Side-chain chemistry in a minibinder against a cyanobacterial phosphatase-like domain

The site on this target, a beta-lactamase hydrolase-like protein containing a phosphatase-like domain, posed a problem of mixed chemistry. Its largely helical surface placed alanines, leucines and aromatic rings among carboxylates and amides, so a binder had to cover nonpolar patches while accommodating their polar neighbours. All structures and binding outcomes described here were computed predictions, and none was measured experimentally.

Target sequence: MTDPIRPVNDDYSSAGQLTPEQIQQAAQQEFQAVLNLRSPHEPGTLPDEAEQVAAAGLGYAQAPVSPTTPEGESLAAALAALDGLPKPVLIHCRGGGRATAVALIAIATQDQLSRDAFLEQATAHGLGPEQPQIQQFLRDYYGDPVPARQEVG

Starting sequence of the 64-residue binder: MKEKSPEELLKEIKELAEKIYEKSGKKTPLAIYKMLAKWPEPRENYREYLEEILEAFKRKLKNQ

The binder faced the target with its second and third helices and adjoining loops. Each round mutated the reference, meaning the best design so far, and was compared with it.

1. T28I, I32L and E41A together gave a large predicted loss, and the starting design remained the reference. In the second helix, Thr28 had hydrogen bonded to the target's Thr109 and Ala106 backbone, while Ile32 lay against the target's Leu79 and Ala80. Glu41, in a loop, had no persistent contact. The variant could not be placed reliably. Removing a hydroxyl and reshaping a packed side chain were both plausible causes.

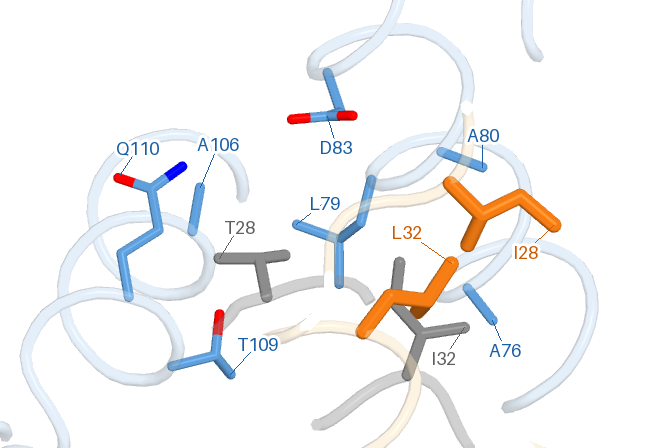
T28I and I32L near target Leu79, Ala80, Ala106 and Thr109, with old side chains in gray, new ones in orange and target residues in blue. These views use one predicted model apiece and draw its polar contacts as dashes; the text follows the consensus of the predictions, so the two can differ.

2. K60R was expected to enhance affinity and became the reference. In the third helix, Lys60 had formed a salt bridge and a backbone hydrogen bond with the target's Asp83, but sat near the like charge of target Lys87. Arginine kept both bonds, added contact with target Gly84 and no longer showed the close approach to Lys87. Reduced repulsion and the added contact may have explained the gain.

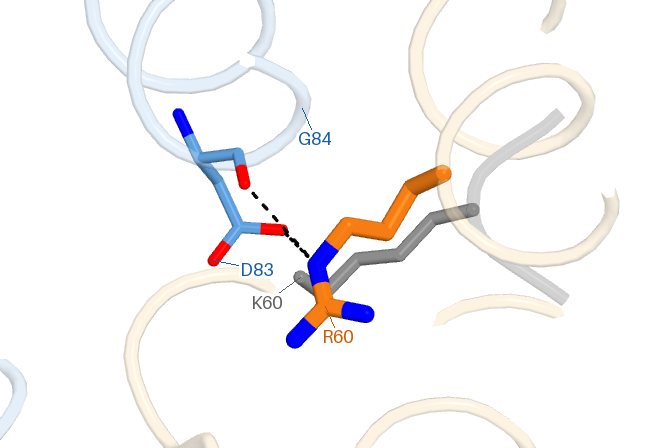
K60R beside target Asp83 and Gly84.

3. The predicted effect of I32W, K34T and M35G was strongly negative, and they were discarded. In the second helix, Ile32 had covered the target's Leu79 and Ala80, Lys34 had grazed its Tyr141, and Met35 had rested on its Phe137, Asp140 and Tyr141. No dependable binding mode emerged. An indole could have crowded one nonpolar patch while glycine left the other bare and weakened the helix.

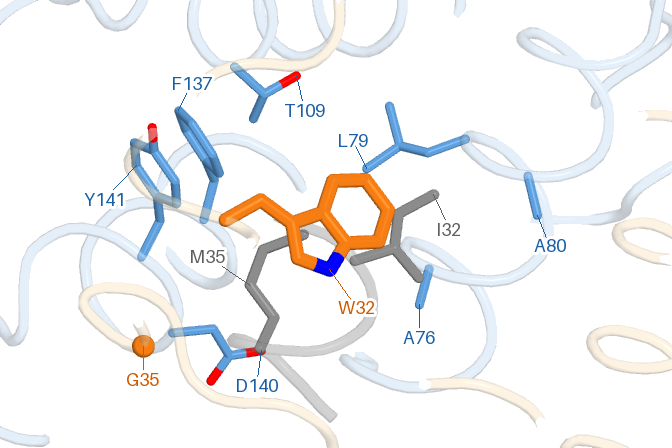
I32W and M35G, laid onto the earlier design's pose, with target Leu79, Ala80, Phe137 and Tyr141.

4. K27E, I53V and A56G were expected to reduce affinity sharply and were not kept. At the start of the second helix, Lys27 had hydrogen bonded to the target's Gln110 and Gln112, whereas glutamate only packed against Gln112. In the third helix, Val53 still covered the target's Ala76, Ala77 and Ala80, but Gly56 lost contact with Ala80. The binder's Gly25 and Thr28 also each lost a hydrogen bond, suggesting that the polar end of the interface had loosened.

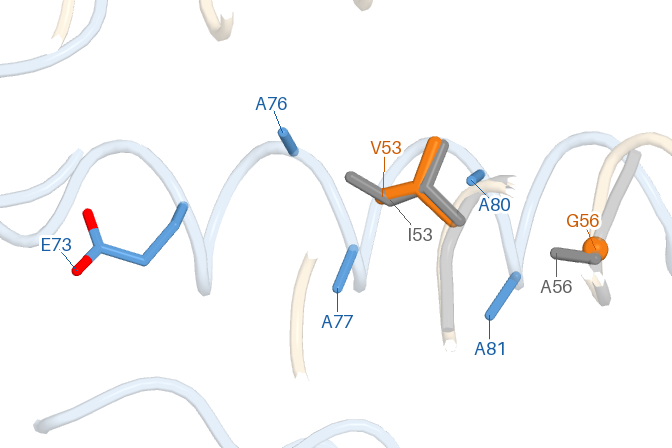
I53V and A56G opposite target Ala76, Ala77 and Ala80.

5. A predicted gain followed P40E and A56V, and both entered the reference. Loop position 40 had no lasting target contact with either residue. Valine, like alanine, met the target's Ala80, and its extra methyl groups may have filled the space better. Elsewhere, binder Thr28 reached target Asp83 and binder Met35 reached target Leu75, although binder Trp39 lost a hydrogen bond to target Asp140 and binder Lys26 approached target Lys87. Neither mutation could be credited alone.

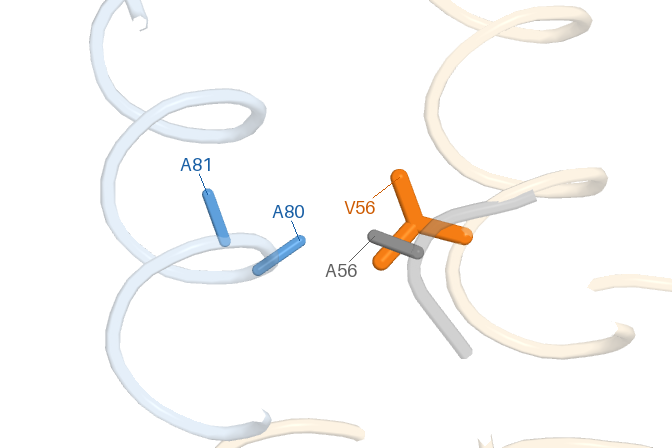
A56V beside target Ala80 and Ala81.

6. Combining K27I with R60K produced a large predicted loss, leaving the reference unchanged. The binder shifted on the target. Ile27 gave up lysine's contacts with the target's Gln110 and Gln112 and only brushed its Asp140, while Lys60 held none of arginine's contacts with target Asp83 and Gly84. Since lysine at 60 had been compatible with the starting pose, the shift more probably arose from placing a hydrocarbon side chain among the glutamines.

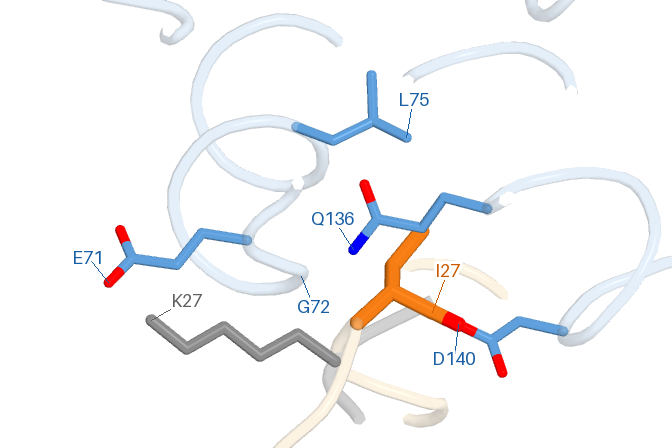
K27I with target Gln136 and Asp140, the old binder laid onto the new pose.

7. For K26A, I53F and R60K, the predicted effect was markedly negative, and none was retained. Ala26, in a loop, removed a positive charge near the target's Lys87, and Lys60 kept the salt bridge to target Asp83 without arginine's packing. Phe53 touched the target's Ala76 and Ala77 but, unlike isoleucine, missed Ala80. The ring may have propped the helices apart, as binder Thr28, Pro29 and Tyr49 also lost contacts.

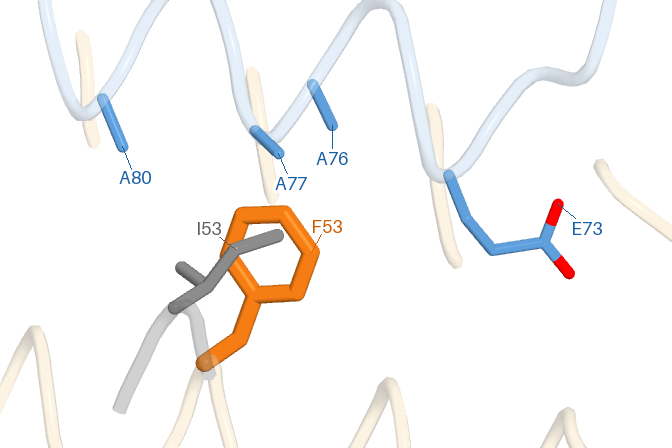
I53F facing target Ala76, Ala77 and Ala80.

8. I32V alone was expected to reduce affinity greatly and was rejected. Isoleucine had packed against the target's Leu79 and Ala80, whereas valine made no persistent contact and the binder moved. The two side chains differ by only one carbon, which suggested that this central position required a close fit. The leucine and tryptophan variants were consistent with that reading, although both had carried other mutations.

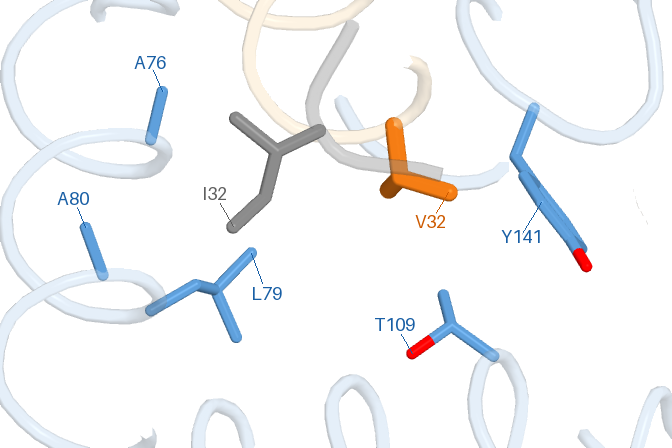
I32V near target Leu79 and Ala80.

9. T28I, now on its own, brought a predicted loss, and threonine stayed. Isoleucine kept contact with the target's Asp83 and touched its Ala106 and Gln110, but lost both the packing and the hydrogen bond with its Thr109. The added nonpolar surface apparently could not compensate for a hydroxyl in such polar surroundings. The loss was smaller than in round 1, though measured against a different computed reference.

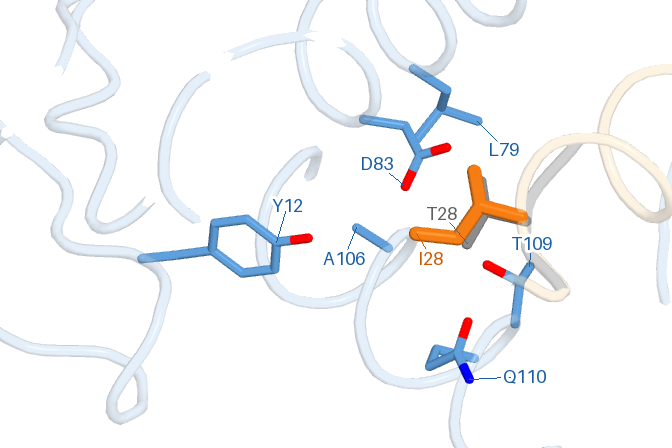
T28I among target Asp83, Ala106, Thr109 and Gln110.

10. The predicted effect of I13V, K38A and W39R was positive, and all three were carried forward. Position 13, in the first helix, stayed away from the target. Ala38 surrendered lysine's hydrogen bond to the target's Arg139 backbone but still touched its Asp140. In the adjoining loop, Trp39 had lacked a stable contact, whereas arginine lay against target Gly72 and formed salt bridges with target Glu73 and Asp140. A cation between two carboxylates was the likeliest source of the gain, though it was not tested separately.

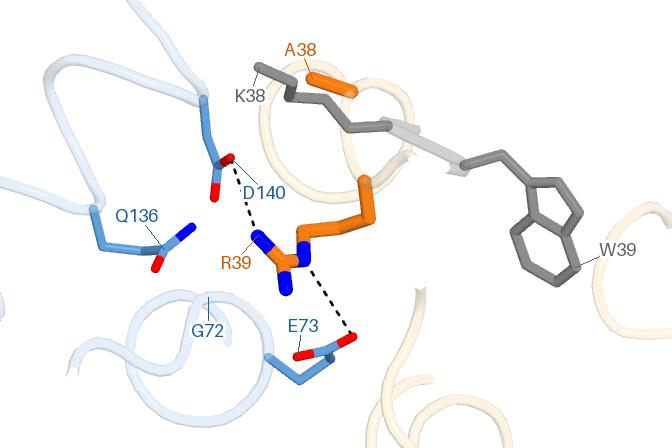
W39R and K38A near target Gly72, Glu73 and Asp140, the old binder laid onto the new pose.

11. With K34W, the predicted loss was large, so lysine was retained. In the reference, Lys34 had lain against the target's Tyr141 and hydrogen bonded to its backbone. The tryptophan variant had no reliable placement, leaving its contacts unknown. A rigid indole presumably could not replace a flexible chain that offered both packing and a terminal hydrogen-bond donor.

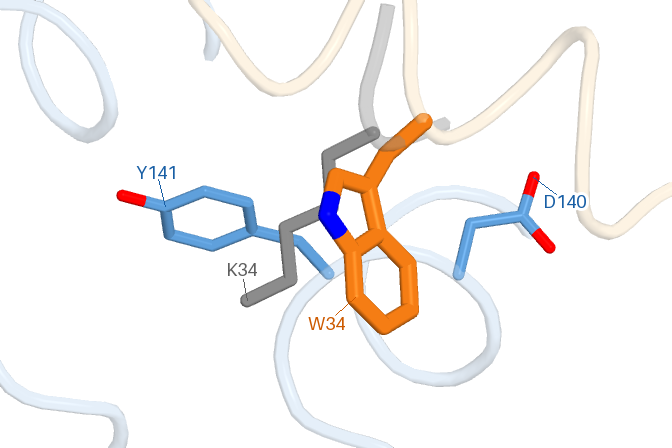
K34W beside target Asp140 and Tyr141.

12. R60N left predicted affinity essentially unchanged, and the reference kept arginine. Asparagine lost the salt bridge and only skimmed the target's Asp83 and Gly84. Meanwhile, binder Lys26 gained a hydrogen bond to the Asp83 backbone, perhaps in compensation, and binder Thr28 lost contact with that residue. The salt bridge thus appeared dispensable, and the gain in round 2 may have owed more to removing lysine than to arginine itself.

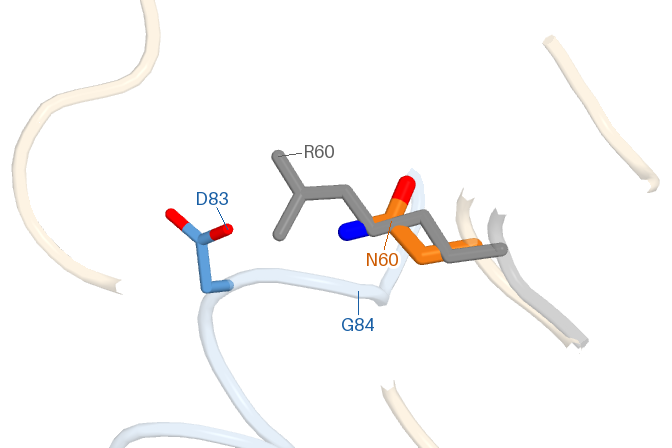
R60N beside target Asp83 and Gly84.

13. K27R, Y46M and F57E were together expected to reduce affinity substantially and were set aside. Arg27 preserved lysine's contacts with the target's Gln110 and Gln112 and added a hydrogen bond to the Gln110 backbone. In the third helix, Met46 touched target Glu73 as tyrosine had, while Glu57 lost phenylalanine's marginal contact with target Ala80. These changes hardly explained the outcome, although binder Thr28 also lost contacts with target Ala106 and Thr109, and binder Arg60 packed less well.

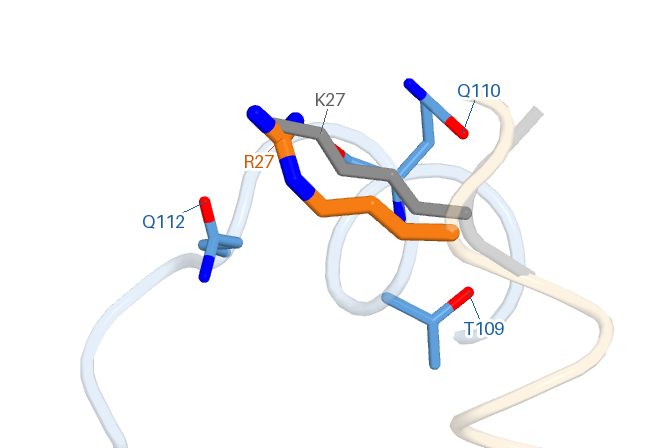
K27R with target Thr109, Gln110 and Gln112.

14. M35Y had a strongly negative predicted effect and was not adopted. Methionine had reached the target's Leu75, Leu79 and Phe137, as well as its Asp140 and Tyr141. Tyrosine kept only the latter two and met target Gly72 and Ala76 instead, while neighbouring binder Lys34 lost its hold on Tyr141. The hydrophobic cluster seemed to admit a slender, flexible thioether more readily than a phenol ring.

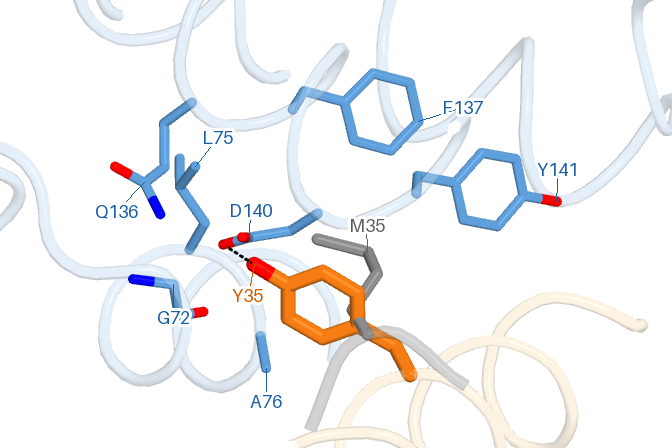
M35Y near target Leu75, Ala76, Phe137, Asp140 and Tyr141.

15. A large predicted loss accompanied L36K, P42N and R60M, and the reference stood. Leu36, in the second helix, had covered the target's Ala76, loop residue Pro42 had grazed its Glu73, and Arg60 had paired with its Asp83. The variant's position on the target was uncertain. Because round 12 had tolerated loss of that salt bridge, a charge placed against Ala76 was the stronger suspect.

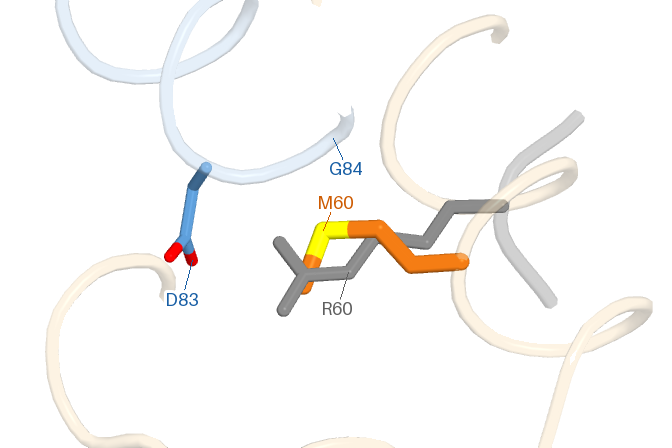
R60M beside target Asp83 and Gly84.

16. A31V and Y46Q were expected to reduce affinity considerably, and neither was kept. Val31, in the second helix, touched the target's Thr109 and Tyr141 as alanine had, and Gln46 still met target Glu73. However, binder Thr28 lost its hydrogen bond to the target's Ala106 backbone, and binder Lys34 lost contact with Tyr141. Valine may have wedged the helix outward, although Tyr46 had also been replaced in round 13 and could have mattered in both.

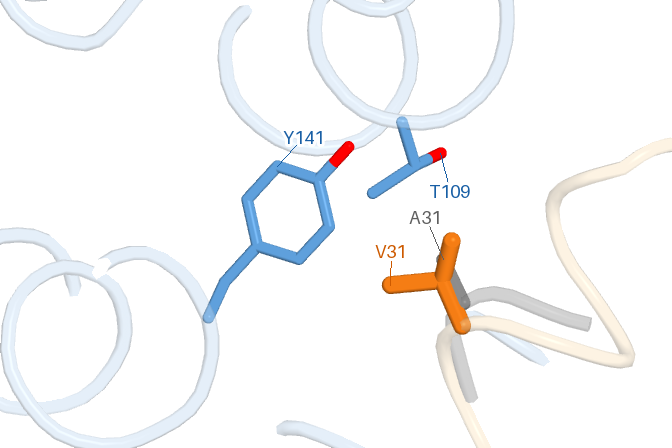
A31V between target Thr109 and Tyr141.

The best design was that of round 10, which carried I13V, K38A, W39R, P40E, A56V and K60R. It showed a large predicted gain over the start, and its interface was modelled with confidence.

Final sequence: MKEKSPEELLKEVKELAEKIYEKSGKKTPLAIYKMLAAREEPRENYREYLEEILEVFKRRLKNQ

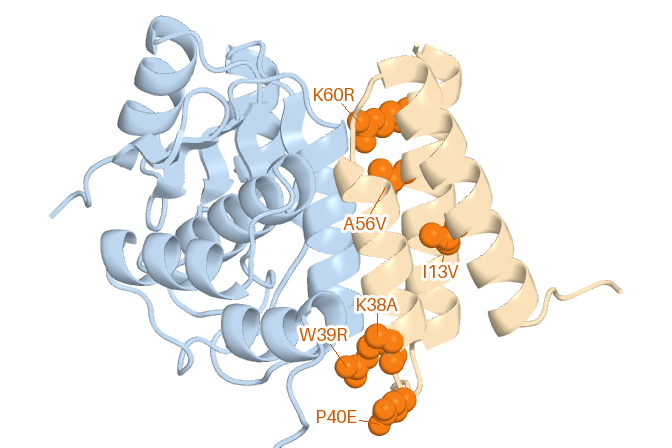
The whole final complex, with the target in pale blue, the binder in pale orange and side chains that differ from the start as orange spheres.

Overall, the predictions favored a closely fitted nonpolar centre with polar contacts around it. Single mutations gave the firmest evidence: the binder did best with isoleucine at 32 against target Leu79 and Ala80, methionine at 35 in the target's Leu75, Leu79 and Phe137 cluster, threonine at 28 bonding to target Thr109, and lysine at 34 beside target Tyr141. Shortening residue 32, removing the hydroxyl at 28 and placing aromatic rings at 34 or 35 were all disfavored. At 60, arginine was preferred to lysine, but asparagine later served about as well.

Combined mutations suggested, less firmly, that binder Leu36, Ile53 and Val56 suited the target's row of alanines, and that binder Arg39 suited the space between target Glu73 and Asp140. They also favored keeping the binder's Lys27 beside the target's glutamines, a small alanine at 31 and tyrosine at 46. Glycine, added charge and bulky rings in the nonpolar centre appeared only in designs with large predicted losses and were best avoided.